Editing an antibody against a YgiT-type zinc finger

The target is a YgiT-type zinc finger protein from Cytophagales, possibly a single domain of it: MNWPNDTLLETHVRYILDMNGQLYVFENVPARVNLTTDEQFFTPATVRRIQQIALSAKPPTQTIQVGLYEWGNAA

The starting binder is an antibody Fv, with heavy (H:) and light (L:) chains each numbered sequentially: VH: EVKLVESGEGLVKPGGSLKLSCAASGFTFSNSIMSWVRQTPEKRLDWVAYIKQDGSEKYYADTVKGRFTISRDNARNTLYLQMSSLKSEDTAMYYCTREPPSQTDKIFYVWGTGTTVTVSS VL: DIVMTQSQKFMSTSVGDRVSVTCKASQNINNLLAWYQQKSGQSPKVVIYSASNRLSGVPDRFTGSGSGTDFTLTISNVQSEDLAEYFCHQYYSDPTTFGGGTKLEIK

Predicted structure:
Amino acid sequence: MNWPNDTLLETHVRYILDMNGQLYVFENVPARVNLTTDEQFFTPATVRRIQQIALSAKPPTQTIQVGLYEWGNAA
Amino acid sequence: EVKLVESGEGLVKPGGSLKLSCAASGFTFSNSIMSWVRQTPEKRLDWVAYIKQDGSEKYYADTVKGRFTISRDNARNTLYLQMSSLKSEDTAMYYCTREPPSQTDKIFYVWGTGTTVTVSS
Amino acid sequence: DIVMTQSQKFMSTSVGDRVSVTCKASQNINNLLAWYQQKSGQSPKVVIYSASNRLSGVPDRFTGSGSGTDFTLTISNVQSEDLAEYFCHQYYSDPTTFGGGTKLEIK
Repeated sequence: MNWPNDTLLETHVRYILDMNGQLYVFENVPARVNLTTDEQFFTPATVRRIQQIALSAKPPTQTIQVGLYEWGNAA
Repeated sequence: EVKLVESGEGLVKPGGSLKLSCAASGFTFSNSIMSWVRQTPEKRLDWVAYIKQDGSEKYYADTVKGRFTISRDNARNTLYLQMSSLKSEDTAMYYCTREPPSQTDKIFYVWGTGTTVTVSS
Repeated sequence: DIVMTQSQKFMSTSVGDRVSVTCKASQNINNLLAWYQQKSGQSPKVVIYSASNRLSGVPDRFTGSGSGTDFTLTISNVQSEDLAEYFCHQYYSDPTTFGGGTKLEIK
């Protein structure tokens, strides 16, 4: 009925990068997605492009707020 | 094995209501964007609604807006379609479908077996 | 809404032939087009996406081509199991829409 296990779909996903204490969110990043496991695979060229953008002086399209939680906060 | 199974088929008079369910298994349901797609007796395929992973954003075709509500229960791996004010034009096979985790690639790459809704006087 | 037109409602062919199913979009959709195969009594199944990308497990005799407004699904060396209805589907703009279908018959 549906595809074999571990079929890969080429699509576009969100990528989150933590670099030097700074969080970056990239939308619509090219990826291959395993339809069974949800594993996402990125080419070396894609990863290099992400790093180039993060290291550039270009301002982001927008900023978003994220929750910061400390593990063990109740102690 | 990735699997989607719809239920809730029925024969309903115009103006009536019906709720469809879709049980999902074999994948992480909460990571998936889900849609309902219907196929009329004339074989025309119409997208009906989609819902994002956490249920926070819902979108509807104009022909069903205000009458249908899509929802999900991620704890129970179940997608729902609440249909109200049903019209004869809503008669179709309703399919639960899975989309990629993408805001742009709205491809229906997993389909359920379908459940039939008939709206007739 | 973007209207997807499949002008050929029915097509007859023979095993071993080459057949082409066409689909026309009412406006530019770049390459954001998928093809679905539906065999009698079954759910639709995507075979081509992004106009020309074959999903893993789809025979290489299925080829998608085109961009912009004119798209073609070509089946080379048609086999009896290719008897199905074929639908094009644009996902460029909401609402996402389908063509009316082309039923392929093997004589």

All structures and binding changes here are computed predictions, not observations.

The first mutant has arginine in place of H:Tyr109, which rests on target Leu35, and proline in place of L:Leu55, which lies against target Trp3 and Thr7. With these edits, the binder is predicted to bind far less tightly. No reliable complex emerges. Both edits disturb hydrophobic contacts, so either could be responsible.

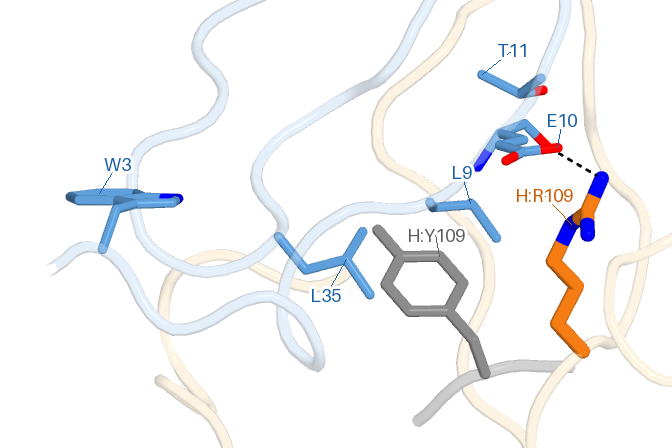
Arginine in place of H:Tyr109 near target Trp3 and Leu35, with the old side chain gray, the new one orange and the target blue. Each close-up shows one of several predicted models, with close polar atoms joined by dashes; the discussion ignores those that don't recur across predictions.

Next comes glutamine in place of L:Ser56, a CDR-L2 residue touching target Thr7. As far as predicted binding goes, the edit is about neutral, and it is not kept. Glutamine retains Thr7 and reaches the backbone of target Leu8 with a hydrogen bond, which may merely replace one to water.

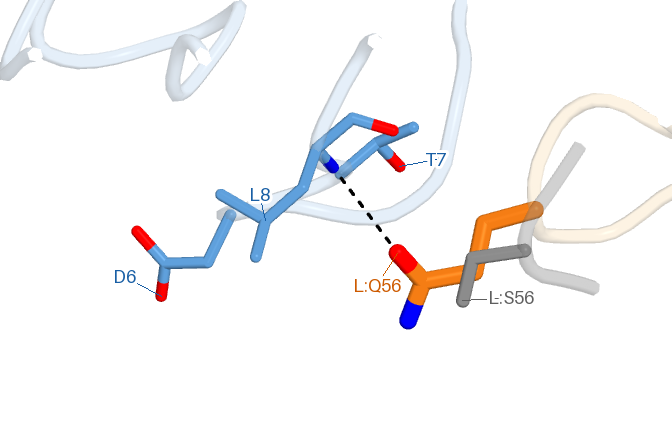
Glutamine in place of L:Ser56, beside target Thr7 and Leu8.

Now take asparagine in place of H:Asp105, which hydrogen-bonds from CDR-H3 to target Thr11 and His12. Against the running best, this edit is predicted to give a better binder, and it is carried forward. Asparagine keeps Thr11 but releases His12. H:Ser102 also shifts from His12 to Thr11, and H:Pro101 meets target Asp38. The gain may come from this resettling of the loop.

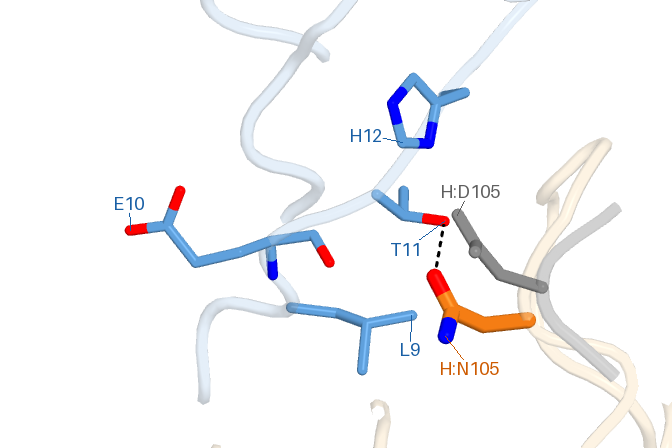
Asparagine in place of H:Asp105, beside target Thr11 and His12.

Consider lysine in place of H:Pro101, which touches target Val33 and Asp38, with methionine in place of H:Val110, which has no lasting contact. With this pair, the binder is expected to bind more tightly, and both edits stay. Lysine lies against Asp38, while methionine reaches target Trp3 and Thr36. H:Val2 gains Trp3 as the light chain loses some contact there, H:Arg98 bonds to the Thr36 backbone, and H:Pro100 gains target Leu35. Charge complementarity and added hydrophobic packing are both plausible reasons.

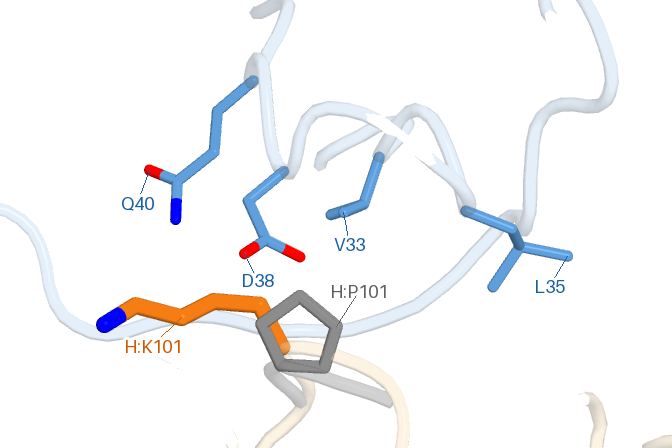
Lysine in place of H:Pro101, near target Val33 and Asp38.

Another mutant has alanine in place of L:Ser56, which now only grazes target Thr7. For modelled binding, the edit is roughly neutral, and serine stays. Alanine grazes Thr7 too, suggesting that the hydroxyl contributes little.

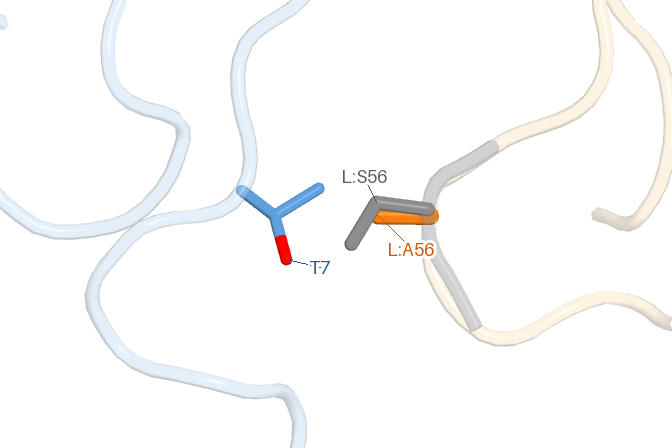
Alanine in place of L:Ser56, beside target Thr7.

Threonine in place of H:Pro100, which sits on target Leu9 and Leu35, comes with glycine in place of H:Asn105, which contacts target Leu9 through Thr11. Against the running best, the pair is predicted to give a much poorer binder. The complex has no dependable arrangement. Losing a rigid proline and gaining a flexible glycine could both loosen CDR-H3.

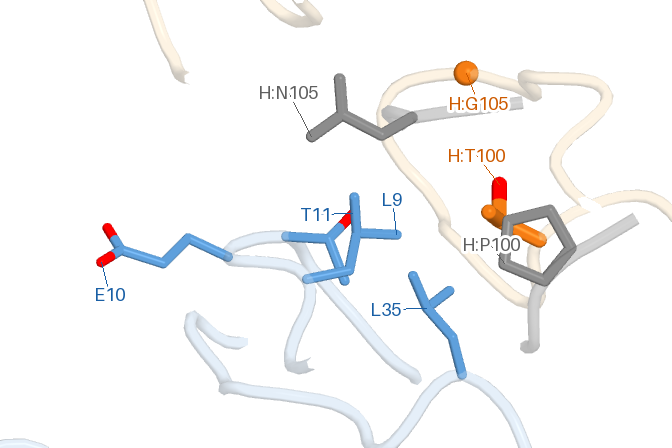
Threonine in place of H:Pro100 and glycine in place of H:Asn105, overlaid on the earlier pose near target Leu9, Thr11 and Leu35.

Next is phenylalanine in place of L:Tyr49, a framework residue that lies against target Leu9 and Glu10 and hydrogen-bonds to the Glu10 backbone. With this edit, the binder is predicted to bind much less tightly. The ring keeps Leu9 but loses Glu10, and CDR-H3 sheds some packing. Only a hydroxyl is removed, so its hydrogen bond probably anchors this region.

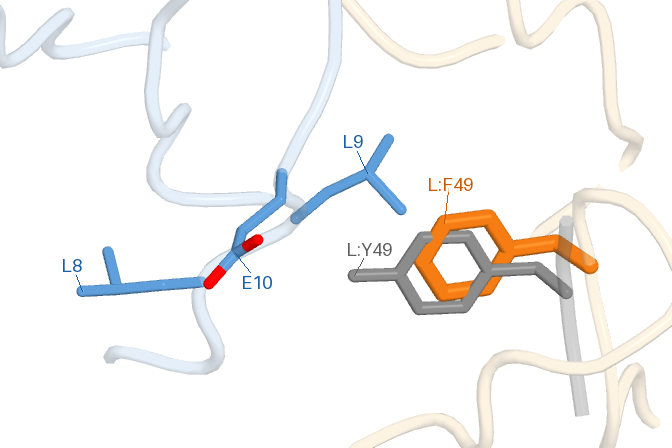
Phenylalanine in place of L:Tyr49, beside target Leu9 and Glu10.

Serine in place of H:Asn31, which brushes target Asp38, accompanies arginine in place of H:Gln103. That glutamine pairs backbones with target His12 and hydrogen-bonds to target Arg14, Glu27 and Asn28. As far as computed binding goes, the pair is strongly detrimental. No trustworthy complex results. Arginine may fit this polar network badly, especially beside Arg14, though its effect is not isolated.

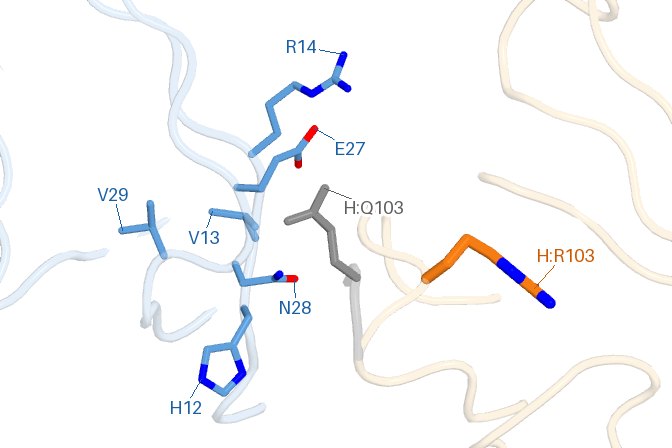
Arginine in place of H:Gln103, among target His12, Arg14, Glu27 and Asn28.

Now take proline in place of H:Ser102 and tyrosine in place of H:Asn105, where both old residues hydrogen-bond to target Thr11. Against the running best, these edits are predicted to leave a far poorer binder. Its placement is uncertain. Proline cannot donate a hydrogen bond, and tyrosine may be too bulky.

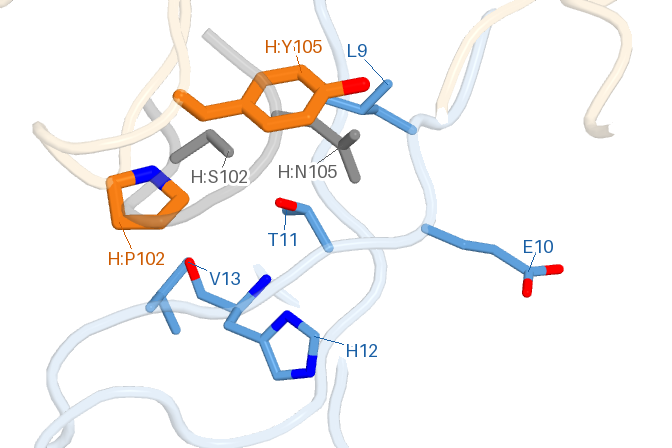
Proline in place of H:Ser102 and tyrosine in place of H:Asn105, overlaid on the earlier pose near target Thr11.

The following mutant has aspartate in place of H:Asn105, at target Leu9 through Thr11, and glutamine in place of L:Ser56, skimming target Thr7. It also has tyrosine in place of H:Glu99 and serine in place of L:Tyr92, neither in steady contact. With these edits, the binder is expected to bind more tightly, and all four are kept. Aspartate holds Thr11, glutamine touches Thr7 and bonds to the target Leu8 backbone, and the other two remain off the target. The contacts do not explain the gain, since the first two edits showed no advantage earlier.

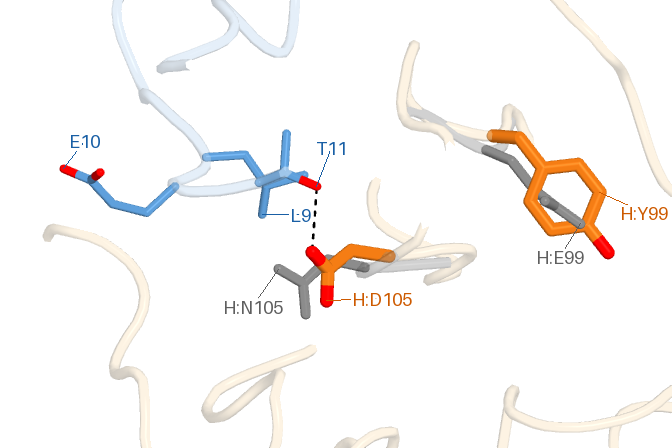
Aspartate in place of H:Asn105 and tyrosine in place of H:Glu99, with target Leu9, Glu10 and Thr11.

Next come lysines in place of H:Asn31 and H:Ser32, both just touching target Asp38. With them come glutamine in place of H:Thr104, which bonds to target Thr11 and His12, and histidine in place of L:Tyr49, at target Leu9 and Glu10. For predicted binding, the set is severely detrimental. No credible complex forms. Losing the tyrosine might suffice, but the others cannot be cleared.

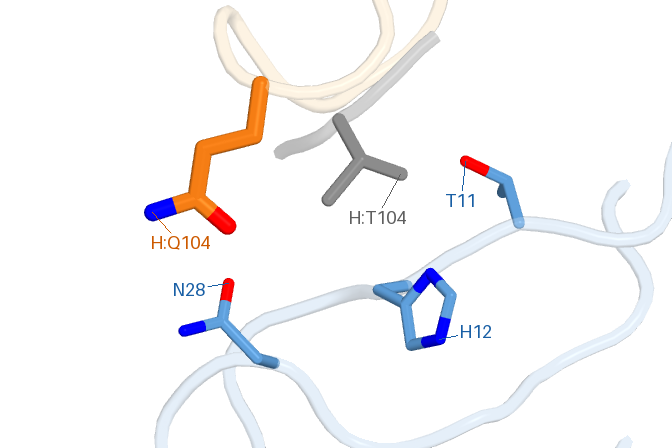
Glutamine in place of H:Thr104, beside target Thr11 and His12.

Consider proline in place of H:Lys101, at target Asp38, and serine in place of L:Gln56, at target Thr7 and Leu8. Against the running best, these reversions are predicted to give a poorer binder and are dropped. Proline returns to target Val33, serine loses the Leu8 bond, and H:Arg98 and H:Pro100 release target Thr36 and Leu35, respectively. Since L:56 mattered little alone, losing lysine is the likelier cause.

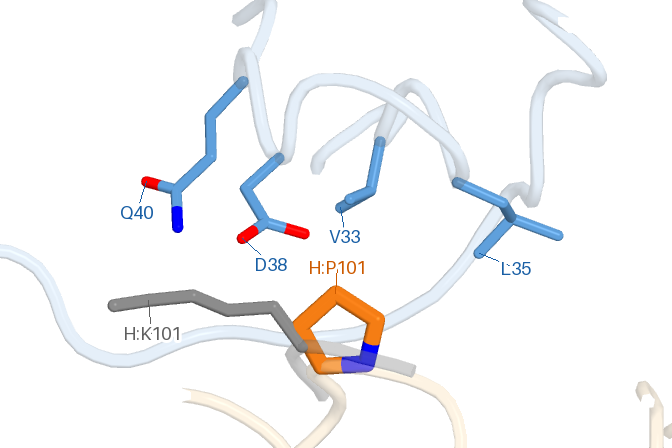
Proline in place of H:Lys101, near target Val33 and Asp38.

Proline in place of H:Gln103, with its network around target His12 and Arg14, joins phenylalanine in place of H:Tyr109, which now touches target Trp3 and Leu35 and bonds to target Thr7. With these edits, the binder is predicted to bind far less tightly. No reliable arrangement appears. Proline lacks both the side-chain amide and the backbone NH, while phenylalanine lacks the hydroxyl; either loss could matter.

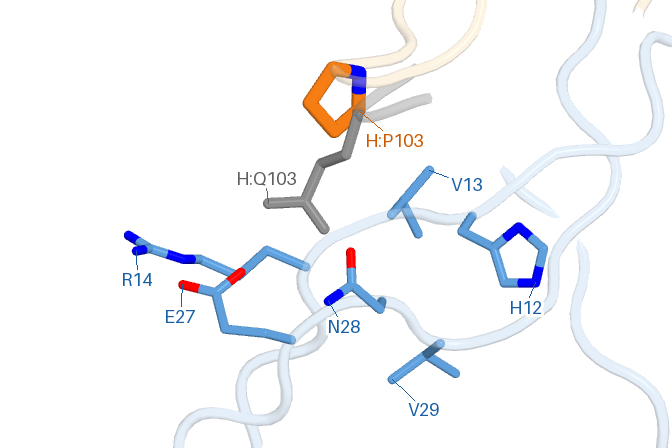
Proline in place of H:Gln103, among target His12, Arg14, Glu27 and Asn28.

Another mutant has arginine in place of H:Lys101 at target Asp38, leucine in place of H:Ser102 at target Thr11, isoleucine in place of H:Gln103 around target Arg14, and asparagine in place of L:Tyr49 at target Leu9 and Glu10. As far as modelled binding goes, the combination is very detrimental. The binder finds no dependable position, plausibly because several hydrogen-bonding groups disappear together.

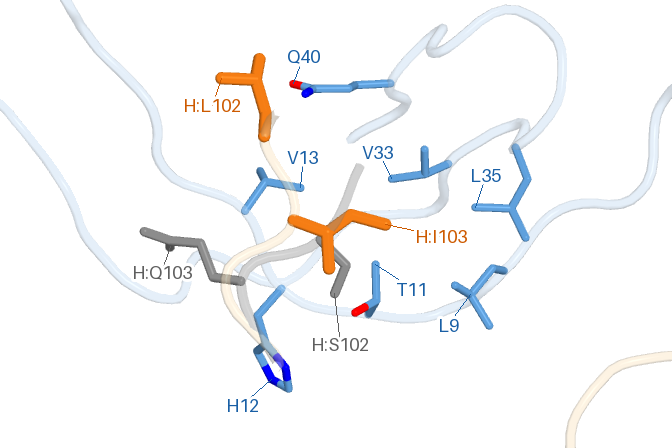
Leucine in place of H:Ser102 and isoleucine in place of H:Gln103, near target Thr11, His12 and Val13.

Now take arginine in place of L:Asn53, which grazes target Glu10, and arginine in place of L:Pro95, which makes no steady contact. Against the running best, the pair is predicted to give a better binder, and both are kept. L:Arg53 forms a salt bridge with Glu10, while L:Arg95 stays clear of the target. The bridge is the likely reason, though neither edit is tested alone.

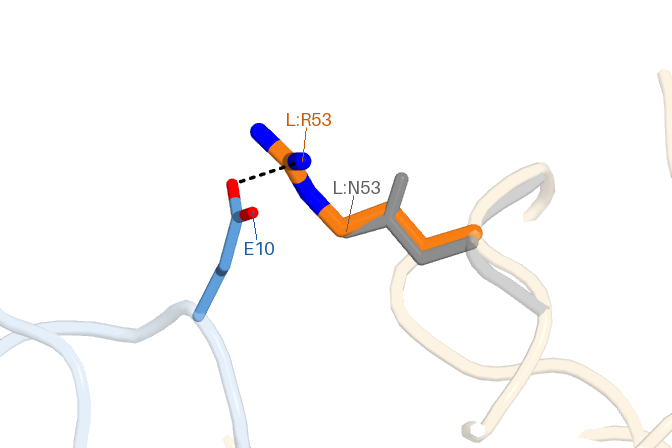
Arginine in place of L:Asn53, beside target Glu10.

Glycine in place of H:Ser32, which brushes target Asp38, comes with leucine in place of H:Asp105, which bonds to target Thr11. With these edits, the binder is expected to bind much less tightly. Glycine makes no lasting contact, and leucine touches target Leu9 and Thr11 without the hydrogen bond. Despite new bonds elsewhere, some contacts with target Trp3, Leu35 and Thr36 vanish. Packing seemingly cannot replace the polar contact, though glycine may share the blame.

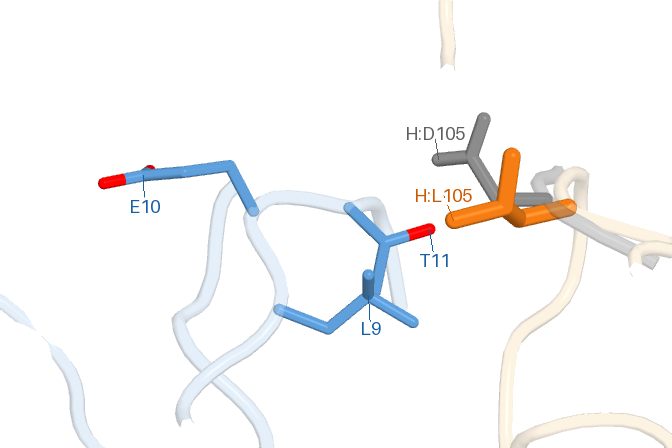
Leucine in place of H:Asp105, beside target Leu9 and Thr11.

The best design overall is the mutant that introduces L:Arg53 and L:Arg95, with a confidently modelled interface and far better predicted binding than the start: VH: EVKLVESGEGLVKPGGSLKLSCAASGFTFSNSIMSWVRQTPEKRLDWVAYIKQDGSEKYYADTVKGRFTISRDNARNTLYLQMSSLKSEDTAMYYCTRYPKSQTDKIFYMWGTGTTVTVSS VL: DIVMTQSQKFMSTSVGDRVSVTCKASQNINNLLAWYQQKSGQSPKVVIYSASRRLQGVPDRFTGSGSGTDFTLTISNVQSEDLAEYFCHQYSSDRTTFGGGTKLEIK

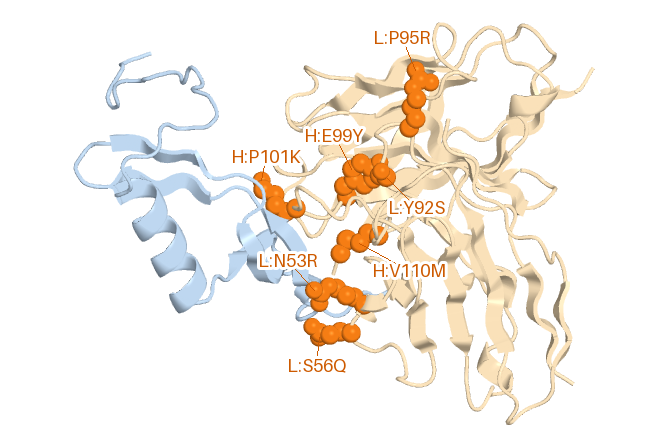
The final complex, with the target pale blue, the binder pale orange and side chains differing from the start as orange spheres.

The predictions favor a polar CDR-H3 along the target's Thr11 to Arg14 stretch: H:Ser102, H:Gln103, H:Thr104, and aspartate or asparagine at H:105. Target Leu9 and Glu10 suit L:Tyr49, hydroxyl included, with a positive L:Arg53 nearby. Target Asp38 suits the positive H:Arg98 and H:Lys101, while target Trp3 and Leu35 suit nonpolar packing from H:Pro100, H:Tyr109 and H:Met110. L:56 tolerates serine, alanine or glutamine.

The predictions argue most directly against removing the L:Tyr49 hydroxyl. They also disfavor proline, glycine, or bulky or greasy replacements across H:102 to H:105, although that evidence comes entirely from combined edits.